Editing an antibody Fv against a Rhizobium mongolense Rap1a domain protein

The starting design was an antibody Fv modeled against the Rap1a immunity protein domain-containing protein of Rhizobium mongolense, where it sat across a mostly helical surface and the loops beside it. All structures and effects on binding described here were computed, and none was tested experimentally.

Target: MQISLLIATMFVATVSSKLPEGFSMGGTLYVDCLSSREFVRGYVTGWLEKWGRDEYLARRNLETPPFRAERMVDGAYFGQSVGMNFCLPANVSAKEIADDLCRFLKANPAAHDAAGDDLMMVWMKGRFECNGR

Starting design: VH: DVQLQESGPSLVKPSQTLSLTCSVTGDSITSRSWSWIRKFPGNRLEYMGYVSFTGTTDYNPSLKSRISITRDTSKNQYYLDLNSVTTEDTATYYCANNDYNYWGQGTLVTVSA VL: DIVLTQSPATLSVTPGNSVSLSCRASQSVSKELHWYQQKSHESPRLLIKYASTLESGIPSRFSGSGSGTDFTLSINSVETEDFGMYFCQQDSIDNSTFGGGTKLEIK

Folding the sequences together gives this model.
């Protein structure tokens, strides 16, 4: 299964409307990769900090009684929605992540039409999905 | 604390493949992106390419048809293969991290008949 | 490719004096410009990153300035260990290129 093909198909299917002025799209992030790379590093770092909090809360929710099947299914769905199933290497810096995102945007023009937050989720899932355990 | 060391042949014949190894200690190879750079006689430096922390590669367009950079995470090493070398490929070859603040000592490779 | 032109090619200086080295890019590289020192038989040593940020462990007599196309490395009160080659590098997403270098030598 080609990550690039799945990402391109998903972005074409999910991009439907403009963001309010000032928010990032994949295309504006790619321009920033070329001309204002420190902005991309800040954007990625901010997203990762928010993701870390959301992942922690989602995991704690699944660890808290009661363990009824319906609640656990709902909790697992929420966890996946906020990226609980991402796994980063222990020493990955924002610079390394931003450089990889920038190369992804160069290689995948279809991603330029996605909202930045959707782009981050799909890209992170394709690159950093946990291998279980 | 991060240390890099190049190894490989010092003499390669024209038309052969130049193969070099970079051994990394003090950090996991999967925690950073890693580059190859060479210095020609006359002090000209050339970026050759890199392998990312996820294993993706990117190459200098001038070398794209004959360069390959790979890694072996179990040995904590990454590699340079440069195909179809000529005497113009005579240079000192360096490995470095993609922040360029850790460099190997460099290895001189001479291409001659 | 983005061409980096370093000048002068050779700079002779008496220790204790200050110097400035120039790097000019053929198109804007924003602040993605880095400076290296290389002494004989040594590997390049990163001095300045992102045009003006001093790398950890580098003496404060080194400084960098500029953005876009015109960049300067300054060395205040040159010391004998500072003689050698100096290179600039741009690190754009498409490719990375180095300048031809400036040789700093004793006068």
């Amino acid at each position: 299964m080609q990550i690039s093909l799945l990402i391109a198909t998903m972005f074409v299917a999910t991009v439907s409307s403009k963001l309010p002025e000032g928010f990032s799209m994949g295309g504006t992030l790619y321009v920033d990769c070329l001309s204002s790379r420190e902005f991309v590093r800040g954007y990625v770092t901010g997203w990762l900090e928010k993701w870390g909090r959301d992942e922690y809360l989602a995991r704690r929710n699944l660890e808290t009684p009661p363990f009824r099947a319906e609640r656990m299914v709902d909790g697992a769905y929420f966890g996946q929605s906020v990226g609980m199933n991402f796994c980063l290497p222990a020493n990955v810096s924002a610079k390394e992540i931003a450089d990889d995102l920038c190369r992804f945007l160069k290689a995948n023009p279809a991603a330029h039409d996605a909202a930045g937050d959707d782009l981050m989720m799909v890209w992170m899932k394709g690159r950093f999905e946990c291998n279980g355990r | 604390d991060v240390q890099l060391q190049e190894s490989g042949p010092s003499l390669v014949k024209p038309s052969q493949t130049l193969s070099l190894t970079c051994s990394v200690t003090g950090d996991s190879i999967t925690s950073r992106s890693w580059s190859w750079i060479r210095k020609f006689p006359g002090n000209r430096l050339e970026y050759m390419g890199y392998v990312s922390f996820t294993g993706t590669t990117d190459y200098n367009p001038s070398l794209k048809s004959r360069i390959s950079i790979t890694r072996d995470t179990s040995k904590n090493q990454y590699y340079l293969d440069l195909n179809s070398v000529t005497t113009e490929d005579t240079a000192t070859y360096y490995c470095a991290n993609n922040d360029y603040n850790y460099w190997g000592q460099g290895t001189l490779v001479t291409v001659s008949a | 490719d983005i061409v980096l032109t370093q000048s002068p090619a050779t700079l002779s200086v008496t220790p204790g004096n200050s110097v400035s080295l120039s790097c000019r890019a053929s198109q804007s590289v924003s602040k993605e410009l880095h400076w290296y020192q290389q002494k004989s038989h040594e590997s390049p040593r990163l001095l300045i990153k992102y045009a003006s940020t001093l790398e950890s462990g580098i003496p404060s007599r080194f400084s960098g300035s500029g953005s876009g196309t015109d960049f300067t490395l300054s060395i205040n009160s040159v010391e004998t260990e500072d003689f050698g080659m100096y290179f600039c590098q741009q690190d754009s997403i498409d490719n990375s290129t180095f300048g031809g270098g400036t040789k700093l030598e004793i006068k």

Binder residues carry H: or L: for the heavy or light chain, and target residues have no prefix. Numbering is sequential along each chain, not by an antibody scheme.

On the heavy side, H:F53 lay against P89, V92, E96, I97, D100 and F128. H:S33 hydrogen-bonded to E96 through backbone and side chain, H:Y50 leaned on R103 and hydrogen-bonded to it, and H:D99 formed a salt bridge with K95. On the light side, L:E32 paired with R41 and L:D94 with K106, while L:I93 nestled among L34, C102 and R103. Each variant was made from the best design so far, called the baseline, and compared with it.

In this binder, L:Y50D was predicted not to alter binding appreciably. The CDR-L2 tyrosine had rested against R41, whereas the aspartate sat near the like-charged E38, and the L:D94 salt bridge to K106 disappeared. These changes looked unfavorable, so the contacts did not explain the tie. The edit was not kept.

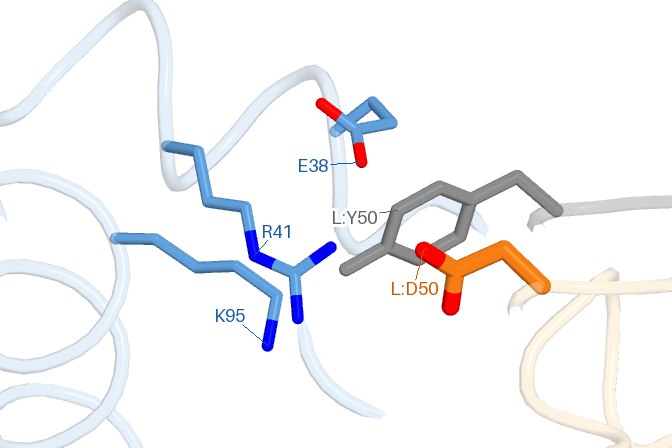
L:Y50D near E38, R41 and K95, with the old side chain in gray, the new one in orange and target residues in blue. The close-ups each come from a single predicted structure, whose polar contacts are dashed; the discussion ignores those that don't recur across predictions.

For the mutant with H:R32K, H:F53W and H:T56D, predicted target binding was diminished. H:R32 had only grazed E96, and H:T56 had only grazed R127, but H:F53 had covered a broad patch. The variant could not be placed reliably on the target. The larger tryptophan may have fitted poorly, though no single edit could be blamed.

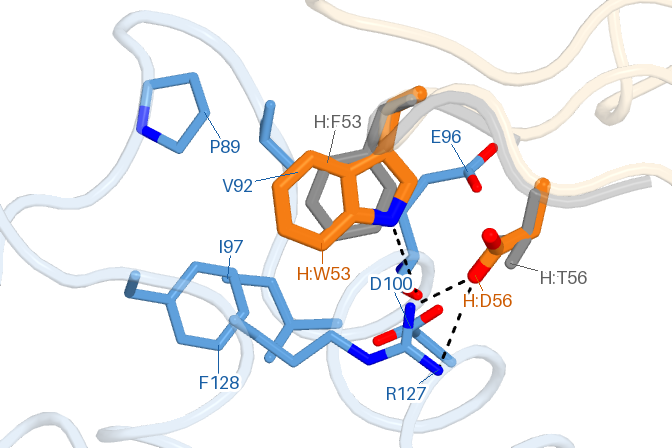
H:F53W and H:T56D with P89, V92, E96, R127 and F128.

H:T56Y, L:S30Y and L:Y50T together likely disfavored complex formation in the model. They put bulky rings at a marginal contact with R127 and at a serine that had hydrogen-bonded to the S35 backbone, while removing the ring beside R41. No dependable bound structure emerged to show which change mattered.

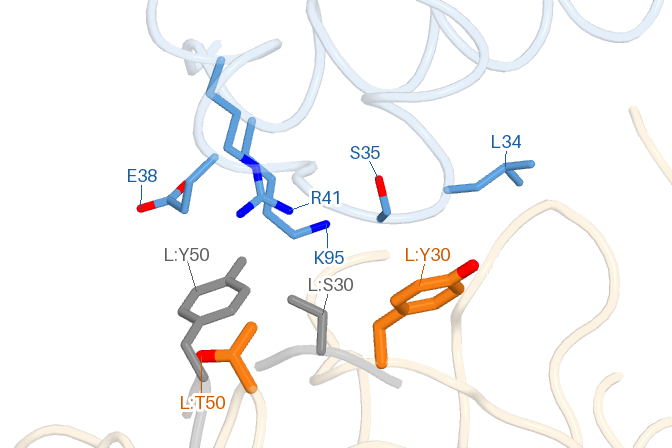
L:S30Y and L:Y50T with L34, S35, E38, R41 and K95.

Applied to the baseline, H:S33N, L:S30L and L:S92Q were predicted to disfavor binding strongly. The serines had respectively bonded to E96, bonded to the S35 backbone and brushed R37. Every replacement was larger, so crowding was plausible, but the binding geometry was too uncertain to confirm it.

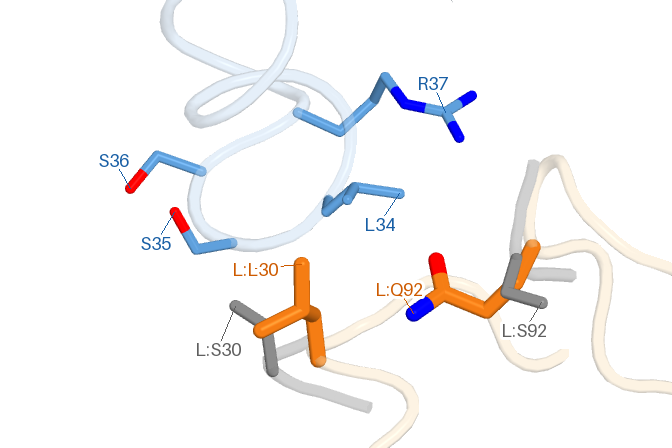
L:S30L and L:S92Q beside L34, S35, S36 and R37.

In this binder, H:S33H alone sharply reduced predicted binding. With the CDR-H1 serine that had held E96 replaced, the Fv had no well-defined placement. A likely reading was that a small hydroxyl side chain suited the close approach to this carboxylate, and that a ring could not reproduce the geometry despite being able to hydrogen-bond.

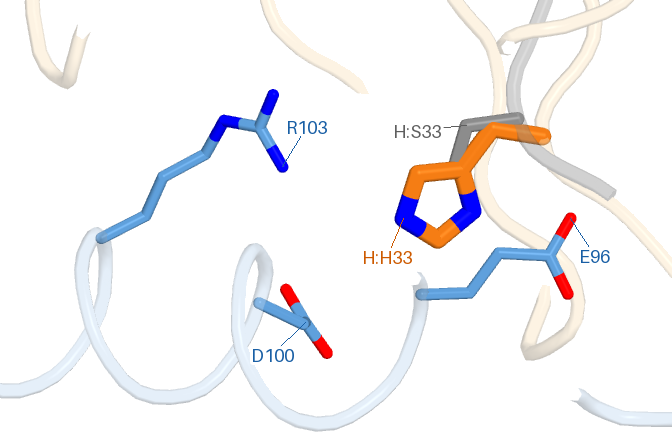
H:S33H with E96, D100 and R103.

For the mutant H:F53L, computed target binding was diminished. Leucine kept this CDR-H2 position hydrophobic but gave up the flat ring that had spanned the patch around P89, V92 and F128. Its new contacts could not be established, yet the result suggested that hydrophobicity alone was not enough here.

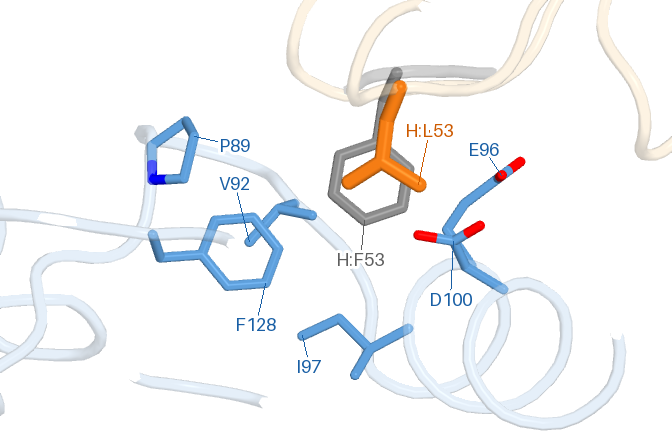
H:F53L among P89, V92, E96, I97, D100 and F128.

L:D94Q likely left modeled complex formation unaffected. This CDR-L3 residue traded its salt bridge with K106 for contact with L34, while L:Y50 gained packing and a hydrogen bond with K95. The salt bridge therefore seemed replaceable, and the baseline stayed as it was.

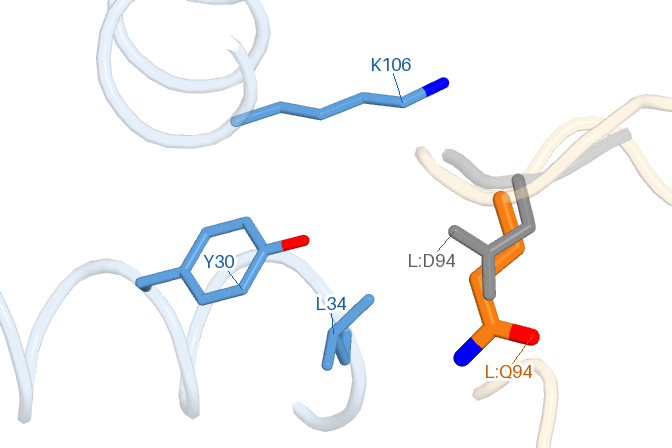
L:D94Q with Y30, L34 and K106.

Applied to the baseline, H:F53R, L:Y50N and L:S92W heavily disfavored predicted binding. They removed the rings facing the V92 patch and R41, and added a large one where serine had scarcely reached R37. The model offered no trustworthy arrangement of the complex, and the effects could not be separated.

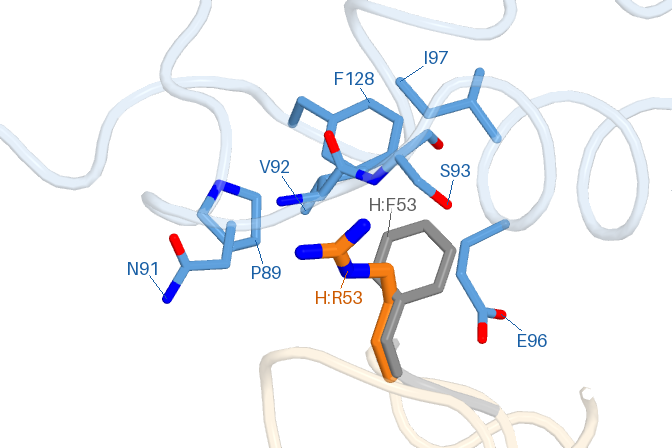
H:F53R, laid onto the baseline's pose, with P89, V92, E96, I97 and F128.

In this binder, L:S30D made little difference to expected binding. The CDR-L1 residue lost its hydrogen bond to the S35 backbone but still lay against S35, and L:Y50 picked up a hydrogen bond to K95. The position apparently tolerated a small acid, but the starting design remained the baseline.

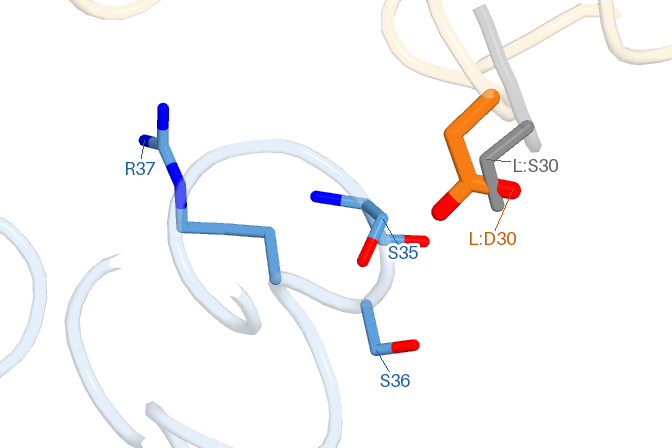
L:S30D beside S35, S36 and R37.

For the mutant L:Y50F, predicted target binding was greatly enhanced. Phenylalanine kept the contact with R41 and also lay against K95. Across the interface, H:D27 met N91, H:S31 formed a backbone-to-backbone hydrogen bond with V92, and H:D99 bonded to S93. Arginine and lysine have long hydrocarbon stems, and a plain ring may have suited them better, letting the whole Fv settle. Aspartate, lacking the ring as well as the hydroxyl, had brought no such gain. This variant became the baseline.

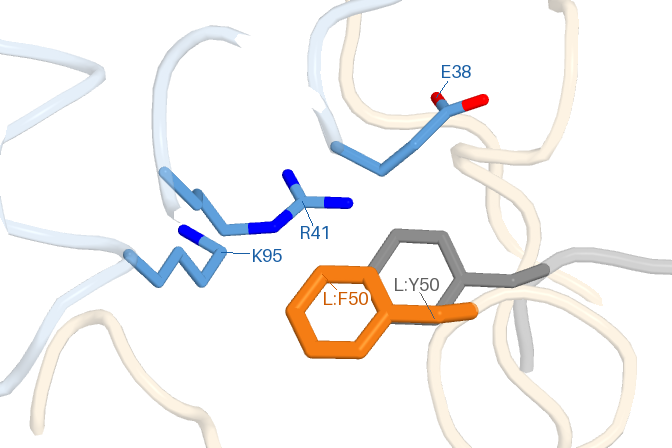
L:Y50F with E38, R41 and K95.

H:N98Y likely favored complex formation in the model. The CDR-H3 asparagine had made a backbone hydrogen bond to K95. Tyrosine instead lay along K95, E96 and the target's D99, and hydrogen-bonded to D99 and R103, so its reach probably let it use more of this helix. H:R32 also met N91, L:E32 gained a salt bridge with R37, and L:I93 shifted from L34 to R103. The edit was carried forward.

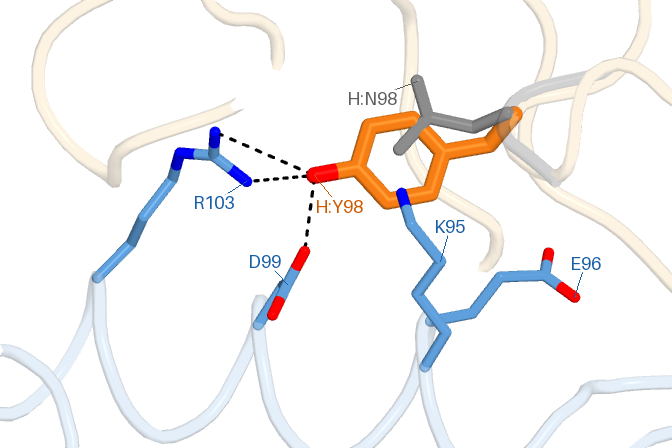
H:N98Y with the target's K95, E96, D99 and R103.

Applied to that baseline, H:Y50S, H:F53Y and H:D99Y were predicted to disfavor binding strongly. H:S50 made no lasting contact where tyrosine had held R103. H:Y53 added a hydrogen bond to D100 but left P89 and I97, and H:Y99 exchanged the S93 hydrogen bond for contact with K95. Packing of H:D27 against N91 and H:D58 against R103 also vanished. Uncovering R103 was a plausible cause, though not an isolated one.

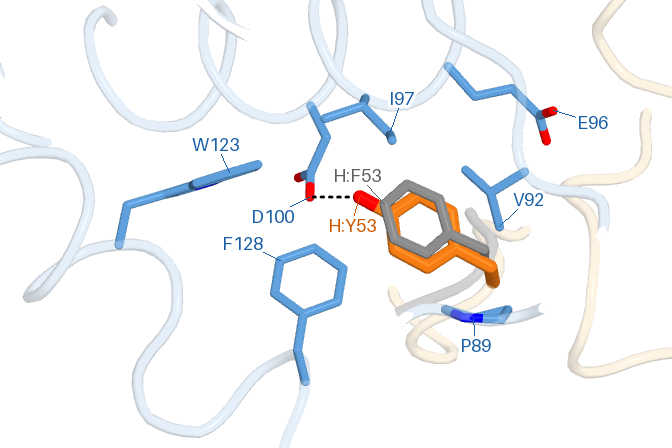
H:F53Y with P89, V92, E96, I97, D100 and F128.

In this binder, H:T30V did not noticeably alter computed binding. Threonine and the similarly sized valine both just skimmed P89 from CDR-H1, which suggested that the hydroxyl contributed little. Threonine stayed.

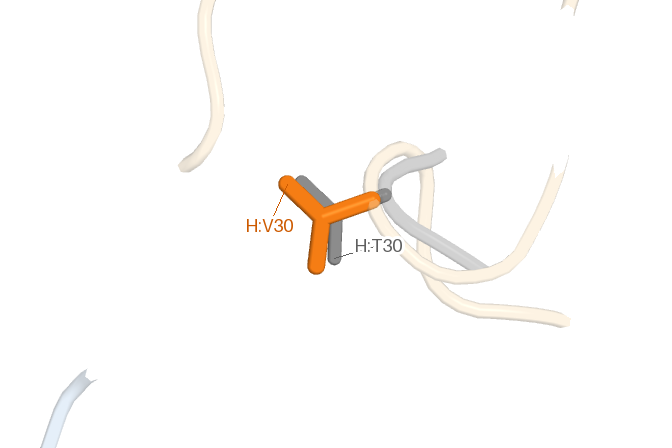
H:T30V, with no target residue close enough to be drawn.

For the mutant with H:Y50F, H:S52T and H:F53D, modeled target binding was enhanced. H:F50 still covered R103 without the hydrogen bond, and the faint contact at position H:52 moved from D100 to R127. H:D53 gave up most of the ring's patch, kept P89 and formed a salt bridge with R127, despite sitting near the like-charged E96. H:S31 gained packing and a backbone-to-backbone bond with N91, and L:S30 settled against S35, while packing was lost between H:D27 and N91, H:S33 and E96, and H:T54 and R127. The new charge pair and backbone bond may have outweighed those losses, but the credit belonged to the set, which became the baseline.

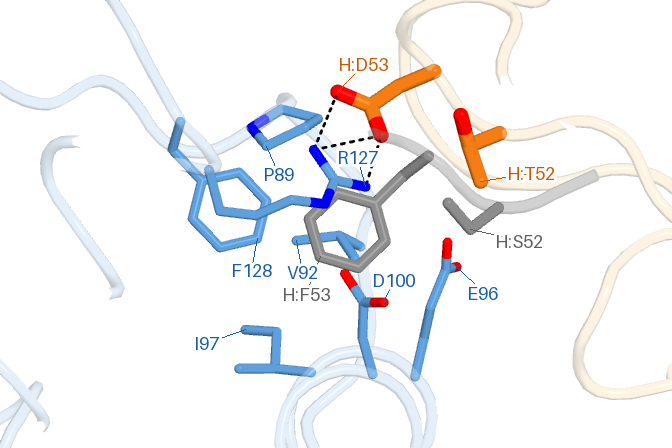
H:F53D and H:S52T with P89, E96, D100, R127 and F128.

H:T30H likely disfavored formation of the modeled complex. Histidine lost even the slight touch on P89, and both H:D27 and H:S31 lost their hydrogen bonds to N91. H:R32 gained contacts with the N91 backbone, V92 and E96, apparently without compensating. Since valine had been tolerated, the larger ring may have disturbed how CDR-H1 lay along the target loop.

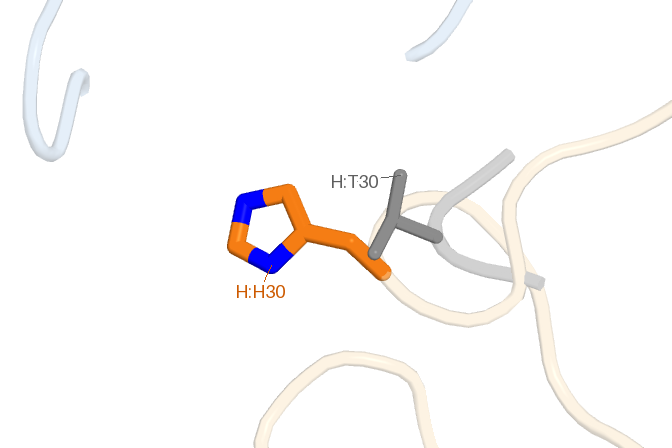
H:T30H, with no target residue near enough to appear.

Applied to the baseline, H:D53L disfavored predicted binding. Leucine touched E96 and F128 instead of P89 and could not pair with R127. H:S31 lost its backbone bonds to N91 and V92, although L:S30 regained its bond to S35. This single edit supported the inference that aspartate helped through the salt bridge and the seating of the neighboring loop.

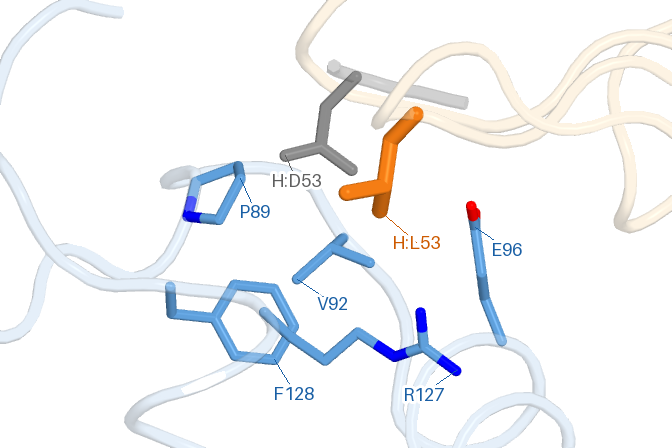
H:D53L with P89, V92, E96, R127 and F128.

In this binder, H:S33Y, H:F50Y and L:D94Y together reduced expected binding. H:Y33 kept the backbone bond to E96 and lay against E96 and D100, but its side chain now bonded to D100 and R127. H:Y50 restored the hydrogen bond to R103, while L:Y94 lost the salt bridge and hardly reached K106. H:D99 met K95 and came near the like-charged E96, from which H:D53 was now clear. The added hydrogen bonds brought no net gain, and the contacts singled out no culprit.

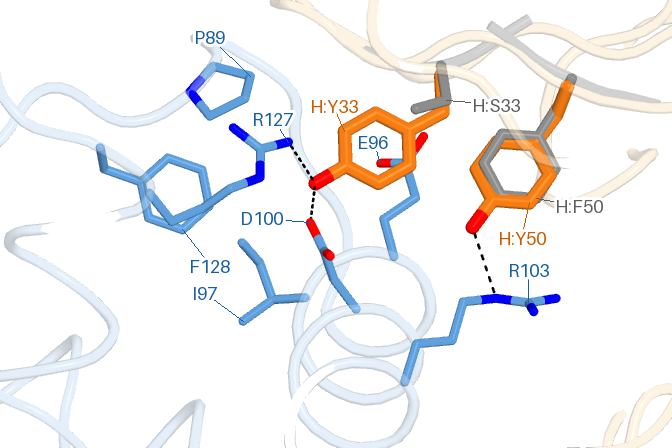
H:S33Y and H:F50Y with E96, D100, R103 and R127.

The best design overall carried L:Y50F, H:N98Y, H:Y50F, H:S52T and H:F53D. It was predicted to bind far better than the start, with a confidently modeled interface.

Final design: VH: DVQLQESGPSLVKPSQTLSLTCSVTGDSITSRSWSWIRKFPGNRLEYMGFVTDTGTTDYNPSLKSRISITRDTSKNQYYLDLNSVTTEDTATYYCANYDYNYWGQGTLVTVSA VL: DIVLTQSPATLSVTPGNSVSLSCRASQSVSKELHWYQQKSHESPRLLIKFASTLESGIPSRFSGSGSGTDFTLSINSVETEDFGMYFCQQDSIDNSTFGGGTKLEIK

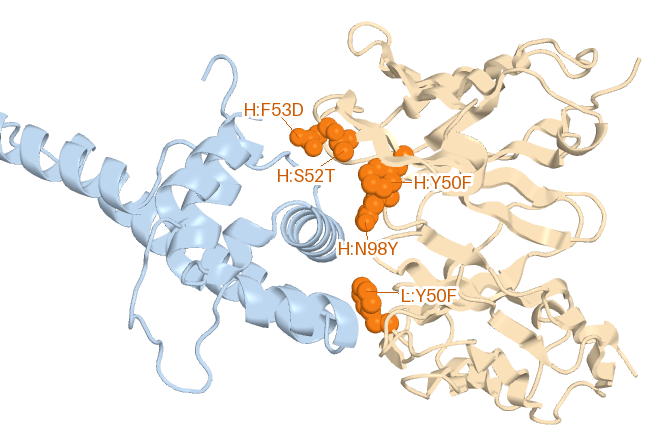
The whole final complex, with the target in pale blue, the binder in pale orange and the side chains that differ from the start as orange spheres.

Against this target, the predictions favored aromatic rings laid along the long charged side chains of the helices: phenylalanine at L:50 against R41 and K95, tyrosine at H:98 bonding to the target's D99 and R103, and a ring at H:50 over R103. They also favored a small serine at H:33 for E96, with the H:S31 backbone paired to N91 and V92. At H:53, the best design used aspartate facing R127, and leucine fell short of both aspartate and phenylalanine. Acids at L:32, L:91 and L:94 met R41, K95 and K106, although L:94 tolerated glutamine.

The clearest things to avoid, by these predictions, were histidine at H:30 or H:33 and leucine at H:53. Other enlargements of H:33, larger residues at H:53 and loss of the H:50 ring also fared poorly, but only alongside other edits, so those warnings were less certain.